Reading a nanobody interface with a YolD-like protein

A tyrosine on one strand of our target, a YolD-like family protein from Neobacillus, sits among several side chains of the starting nanobody. Beside it is a histidine, and nearby runs a helix of mixed acidic and hydrophobic residues. Every structure and binding outcome here is computed rather than measured.

Target: MSKPIIDENEAEEFDLRIIYSMEYGHAVTLKIWDEGFTSDITGRVHYVDPITNELRIEVESSKFEKVAFDNVVGVKVVN

Starting nanobody: EVQLVESGGGLVQPGRSLTLSCAASGFDDNILMLTWYRQAPGKQRELVAFIGLYSTNYADSVKGRFTISRDNAKNSIYLQMNSLRPEDTALYYCAALVYDPNSPRRLKNYWGQGTQVTVSS

In silico complex, binder last:
């Protein structure tokens, strides 16, 4: 399947949700597109690498995954 | 005026210690994360450690040897580097990630000019 199209307003909303979650320590569920498939990952975003444009998300205590920011096609804050 | 100034670099022998400092000035309460990066000659800039609002993290190569900390009263962060090795030789940069509604992804990075650390016999 082709990569989901995210319009400018949706992209802004996703960015604000990530920033909000980092400020308040909330977890997020990210929808990730990878080569024709989407999947979900849930955790706390601790880091945004400005060089590689990757997120570091803590999925378990002290267990981190790397996610390409450009592949994020959905963001939901977990209250 | 926004400014990041690193200091504390130098020439040291393997096994010794250094403390790097990064003084941040001109920032409002909009810093989300402060990071140490390093760049060795001929290599890409790499993450060393970061400190966010409620977490710290380290590159695997420095974990257990380096400690990042901050002093909010002085608006400064530090990198305590113990058990230094020749492969730690690099230009070390401080960077600040801030919220900026007018920047791409609402995030803006600021960089210092770097401080040189050389670990050699």
């Amino acid at each position: 399947m082709s990569k989901p199209i995210i319009d400018e307003n949706e992209a802004e909303e996703f960015d604000l949700r990530i920033i909000y979650s980092m400020e308040y320590g909330h977890a997020v569920t990210l929808k990730i597109w990878d080569e024709g498939f989407t999947s979900d990952i849930t955790g706390r975003v601790h880091y945004v690498d400005p060089i590689t444009n990757e997120l570091r998300i803590e999925v378990e205590s002290s267990k981190f995954e790397k996610v390409a920011f450009d592949n994020v096609v959905g963001v939901k804050v977990v209250n | 005026e926004v400014q990041l100034v690193e200091s504390g670099g130098g020439l040291v022998q393997p096994g010794r210690s250094l403390t790097l400092s990064c003084a941040a000035s001109g920032f409002d309460d909009n810093i989300l994360m402060l990071t140490w990066y390093r760049q060795a000659p001929g290599k890409q800039r790499e993450l060393v450690a970061f400190i966010g609002l409620y977490s710290t993290n380290y590159a695997d190569s420095v974990k257990g040897r380096f400690t990042i900390s901050r002093d909010n009263a002085k608006n400064s962060i530090y990198l305590q580097m113990n058990s230094l090795r020749p492969e730690d030789t690099a230009l070390y940069y401080c960077a600040a990630l801030v919220y900026d509604p007018n920047s791409p992804r609402r995030l803006k990075n600021y960089w210092g000019q770097g401080t040189q650390v050389t670990v050699s016999s």

Numbering is sequential along each chain and follows no antibody scheme. Every mutation is in the nanobody, and each mutant is built on the running best, initially the starting design.

Met33 in CDR1 rests against target Tyr47, and Asn109 in CDR3 against target Pro50. Would Met33Arg+Asn109Gln raise or lower binding?

Prediction: Lower it, most likely. No reliable pose emerges. Burying a charge beside the tyrosine may be costly, but either mutation could be responsible.

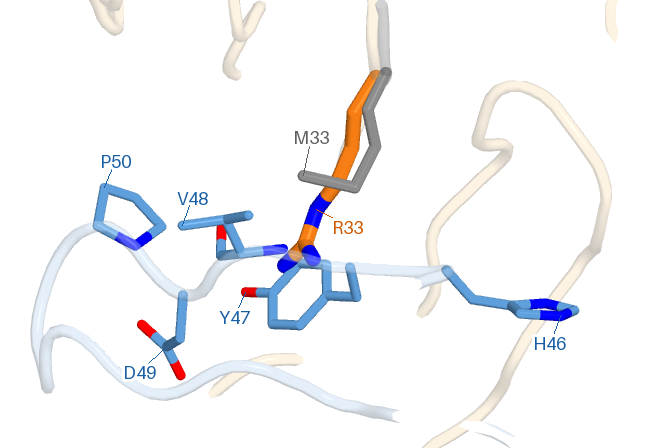
Met33Arg is laid onto the earlier pose near target His46 through Pro50, with the old side chain gray, the new one orange and target residues blue. These views use one predicted model apiece and draw its polar contacts as dashes; the text counts only contacts that most of the models share.

Arg106 in CDR3 forms a salt bridge with target Glu12. Should we worry about Arg106Asn, or welcome it?

Prediction: Worry, as binding is expected to worsen. The nanobody cannot be placed with confidence. Asparagine may be too short and polar to lie along the target helix.

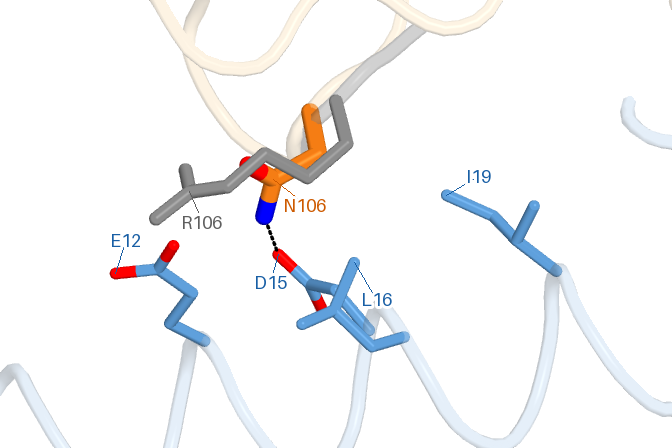
Arg106Asn is shown with target Glu12, Asp15, Leu16 and Ile19.

Tyr54 in CDR2 touches target Glu23, Tyr24 and Gly25 and hydrogen-bonds to their backbone. Does binding get worse or better with Tyr54Arg?

Prediction: Most likely neither, so the starting design stays. The pose changes, with arginine against target Ile6 and Phe69, so the tie says little about its fit at the original spot.

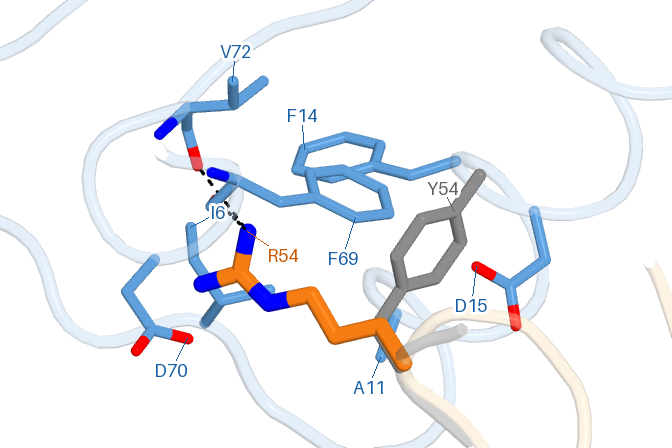
Tyr54Arg is shown near target Ile6, Asp15, Phe69 and Val72, with the old binder laid onto the new pose.

Ser55 in CDR2 hydrogen-bonds to target His46. Would Ser55Asp count as affinity maturation?

Prediction: No, it likely erodes affinity. No dependable pose is found. Perhaps a carboxylate here gives up water without adequate compensation.

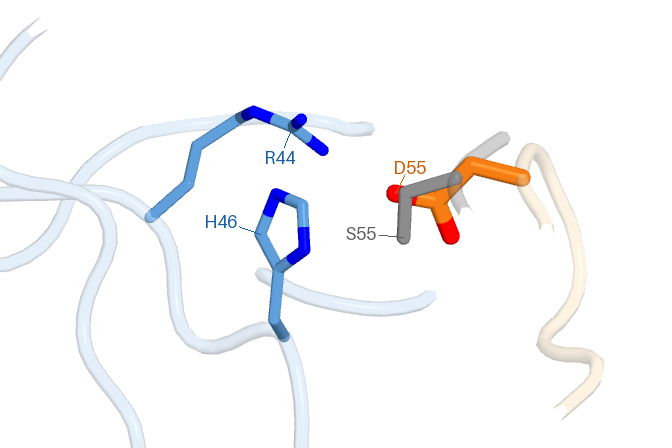
Ser55Asp is shown with target Arg44 and His46.

Return to nanobody Tyr54, lying against target Glu23 through Gly25. What is Tyr54Trp likely to do to binding?

Prediction: Likely enhance it greatly, and this becomes the running best. Tryptophan hydrogen-bonds to the backbone of target Met22 and contacts that residue, Gly25, Arg44, Val45 and His46. Its larger ring plausibly helps by spanning the helix end and the strand. Framework Tyr37 also gains a hydrogen bond to target Asp49.

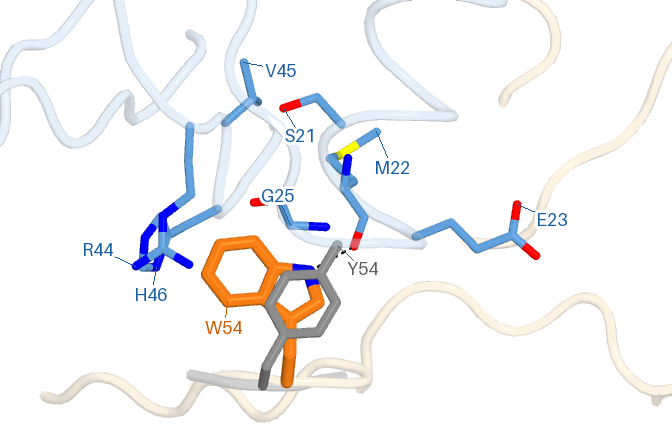
Tyr54Trp is shown with target Met22, Gly25, Arg44, Val45 and His46.

Nanobody Met33 touches target Tyr47, while Leu107 in CDR3 meets target Ile19, Met22 and Val48. Is Met33Gln+Leu107Met a tighter or a looser binder?

Prediction: Tighter, as modelled, and both mutations carry forward. Gln33 keeps the tyrosine contact and adds a hydrogen bond to the backbone of target Val48. Met107 reaches target Ile19, Val48 and Phe69. The amide's new bond, the flexible methionine's fit, or both may explain the gain.

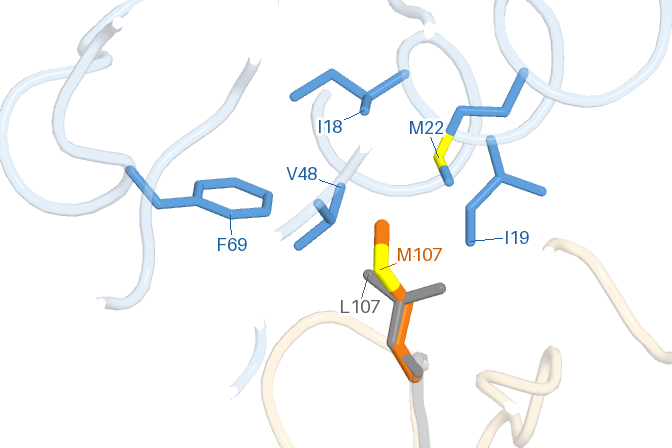
Leu107Met is shown with target Ile18, Ile19, Met22, Val48 and Phe69.

In CDR2, Phe50 lies against target His46 and Tyr47, and Ser55 hydrogen-bonds to that histidine. Would Phe50Thr+Ser55Thr raise or lower binding?

Prediction: Raise it, most likely, and the pair joins the running best. Thr50 touches target Tyr47, and Thr55 touches target His46 without the hydrogen bond. Nanobody Asn57 now bonds to that histidine, while framework Tyr37 loses its bond to target Tyr47. Removing the bulky phenyl ring may let CDR2 settle against the strand.

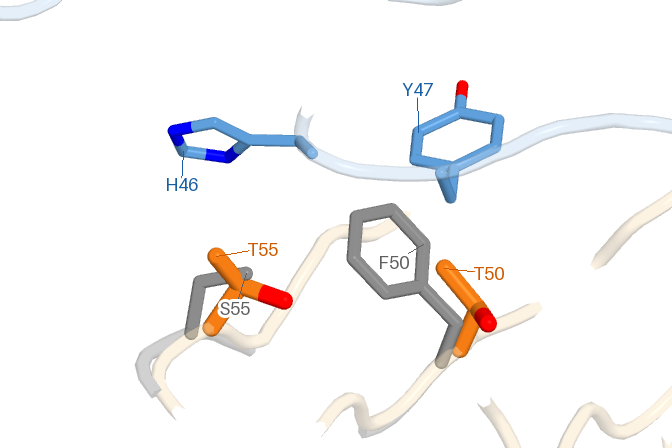
Phe50Thr+Ser55Thr is shown with target His46 and Tyr47.

Leu32 in CDR1 contacts target Ile19, Met22 and Glu23. Nanobody Arg106 now touches target Glu12 and pairs with target Asp15. Should Leu32Val+Arg106Glu concern us or encourage us?

Prediction: Concern us, as binding is expected to worsen sharply. In an altered pose, Val32 reaches only target Met22, and Glu106 has no lasting partner. Repulsion from the acidic helix is plausible, though the shorter valine may contribute.

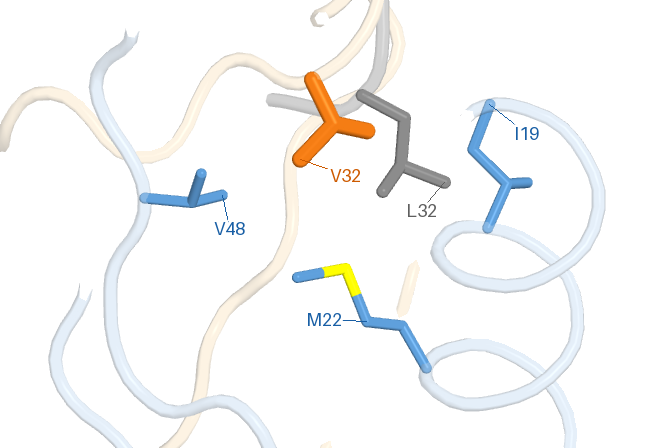
Leu32Val is shown near target Ile19, Met22 and Val48, with the old binder laid onto the new pose.

Asn57 in CDR2 hydrogen-bonds to target His46 and leans on both it and Tyr47. Is binding worse or better with Asn57Asp?

Prediction: Most likely neither, and asparagine stays. Aspartate makes the same contacts, probably because it offers a similar shape and an oxygen to accept the bond.

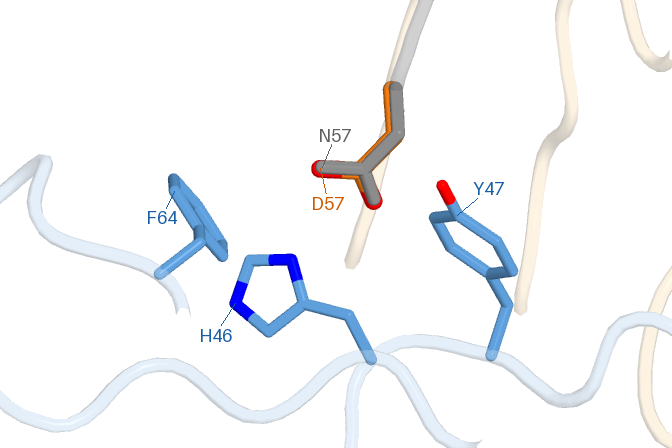
Asn57Asp is shown with target His46, Tyr47 and Phe64.

Leu53 in CDR2 touches target Glu23, and nanobody Asn57 bonds to target His46. Would Leu53Ile+Asn57Tyr mature affinity?

Prediction: No, affinity is expected to fall. Ile53 keeps its contact. Tyr57 stays against target His46 and Tyr47 but loses the hydrogen bond, and framework Tyr37 parts from target Asp49. These losses may outweigh new backbone bonds elsewhere, though neither mutation is tested alone.

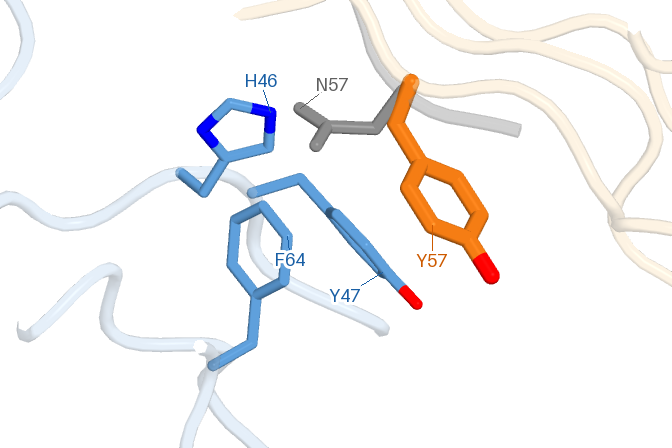
Asn57Tyr is shown with target His46, Tyr47 and Phe64.

Nanobody Thr55 rests on target His46. What is the reversal, Thr55Ser, likely to do to binding?

Prediction: Likely nothing, so threonine remains. Serine touches the same histidine and bonds to its backbone. Since either residue serves, the earlier paired gain probably comes from Phe50Thr.

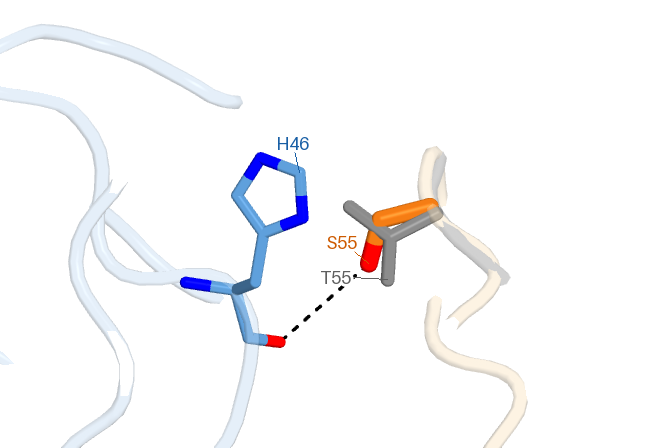
Thr55Ser is shown with target His46.

Tyr99 in CDR3 covers Leu16 and Ile19 on the target helix. Is Tyr99Phe tighter or looser than the running best?

Prediction: Neither; computed affinity is about level, and tyrosine stays. Phenylalanine covers the same pair, suggesting that the hydroxyl is dispensable.

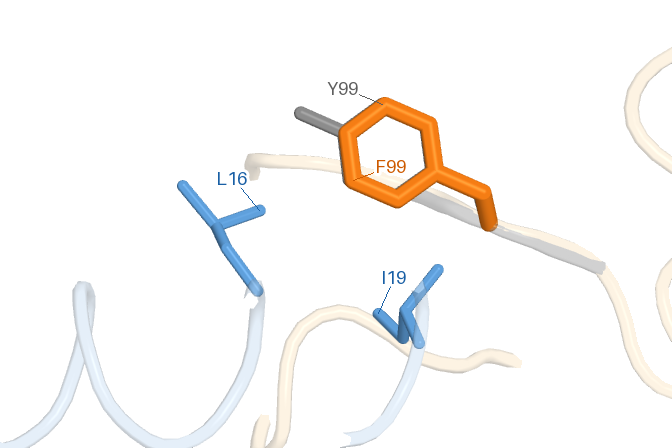
Tyr99Phe is shown with target Leu16 and Ile19.

Nanobody Arg106 lies against target Glu12 and Asp15, forming a salt bridge with the latter. Would Arg106Leu raise or lower binding?

Prediction: Neither, most likely, and arginine is kept. Leucine contacts target Asp15, Leu16 and Ile19. Hydrophobic packing apparently compensates for the salt bridge, something the polar asparagine may be unable to do.

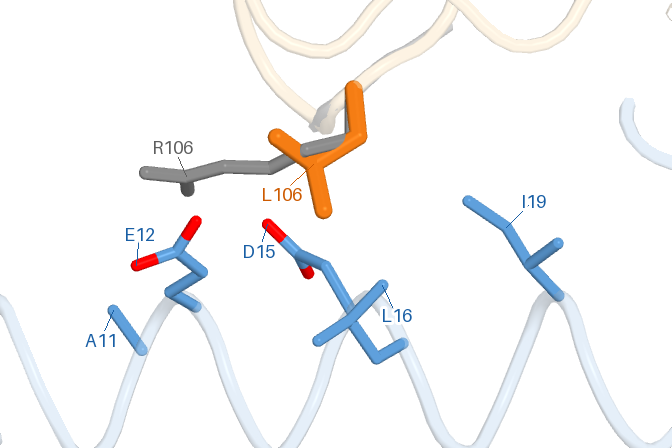
Arg106Leu is shown with target Glu12, Asp15, Leu16 and Ile19.

In CDR3, Leu97 touches target Val48, and Tyr99 covers target Leu16 and Ile19. Is Leu97Tyr+Tyr99Leu cause for worry or for hope?

Prediction: Worry, since modelled binding weakens. Tyr97 adds contact with target Pro50, but Leu99 misses target Leu16, and nanobody Met107 loses target Val48. Crowding at 97 or shorter reach at 99 could be the cause.

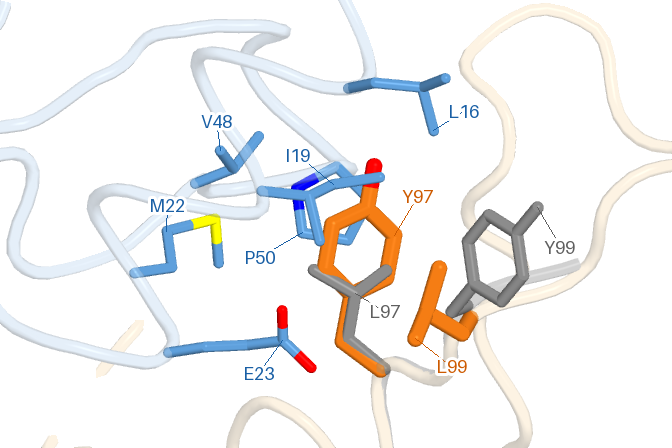
Leu97Tyr+Tyr99Leu is shown with target Leu16, Ile19, Val48 and Pro50.

Arg105 in CDR3 lies against target Asp15 and Phe69 and forms a salt bridge with target Asp70. Does binding get worse or better with Arg105Lys?

Prediction: Far worse, most likely. The pose changes, and lysine merely grazes target Glu23. Positive charge alone seems insufficient; arginine's flat guanidinium group may be needed to pack and pair at once.

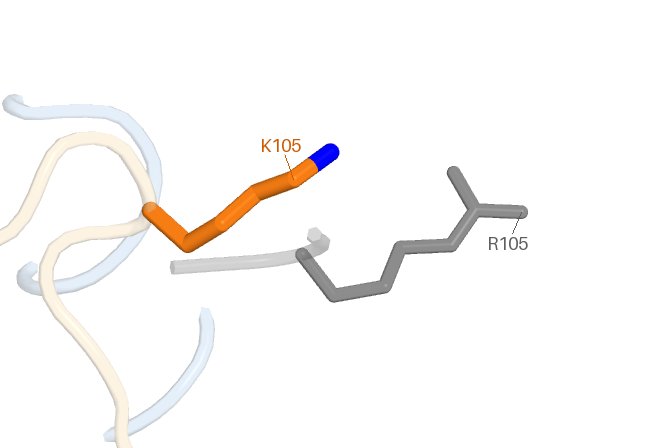
Arg105Lys is shown with the old binder laid onto the new pose and no target residue close enough to draw.

Nanobody Trp54 now bonds to the backbone of target Ser21 and Met22 and touches target Gly25, Arg44 and His46. Nanobody Asn57 bonds to that histidine. Would Trp54Asp+Asn57Val mature affinity?

Prediction: No, it likely erodes affinity severely. Asp54 gains a salt bridge with target Arg44 but lacks the ring's packing and backbone bonds. Val57 touches target His46 without bonding, and framework Tyr37 leaves target Asp49. One charge pair apparently cannot repay the combined losses.

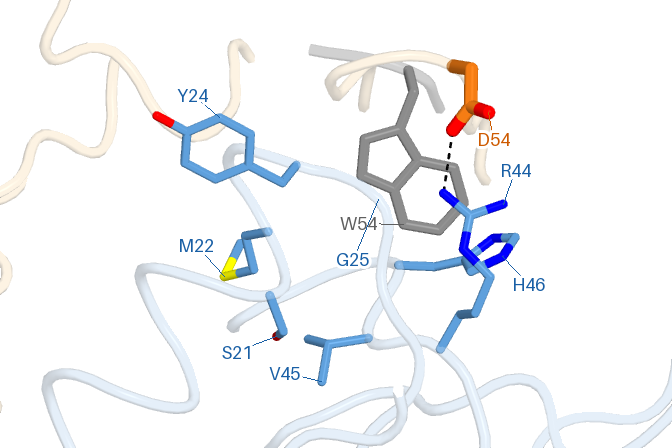
Trp54Asp is shown with target Ser21, Met22, Gly25, Arg44 and His46.

The best design of the series carries Met33Gln+Phe50Thr+Tyr54Trp+Ser55Thr+Leu107Met. Its interface is modelled with confidence, and its predicted binding is far better than the starting design's.

Final nanobody: EVQLVESGGGLVQPGRSLTLSCAASGFDDNILQLTWYRQAPGKQRELVATIGLWTTNYADSVKGRFTISRDNAKNSIYLQMNSLRPEDTALYYCAALVYDPNSPRRMKNYWGQGTQVTVSS

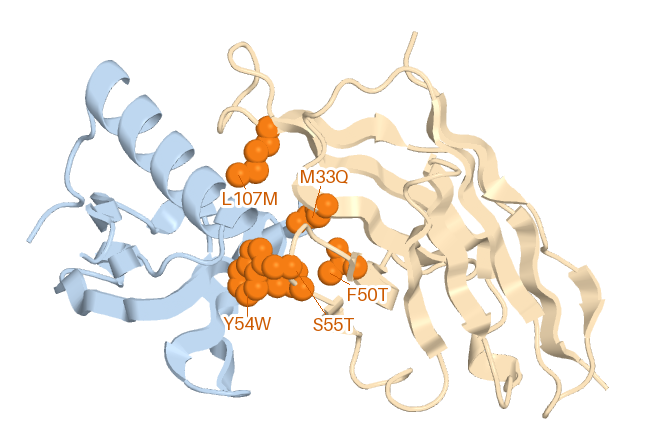
The final complex is shown with the target pale blue, the nanobody pale orange and side chains that differ from the start as orange spheres.

What, then, does this target want? Around its His46 and Tyr47, the predictions favor a nanobody with tryptophan at 54, compact threonine at 50, serine or threonine at 55, and hydrogen-bonding asparagine or aspartate at 57. Nanobody Gln33 and Met107 are favored as a pair around target Val48, while framework Tyr37 meets target Asp49.

Along the target helix, the predictions favor an aromatic ring at nanobody position 99, arginine or leucine at 106, and arginine specifically at 105, reaching target Asp70. They disfavor lysine at 105, asparagine at 106 and aspartate at 55. Less certainly, because the evidence comes from paired mutations, they also argue against acids at 54 or 106, arginine at 33, smaller side chains at 32 or 99, a ring at 97, and losing the hydrogen bond at 57.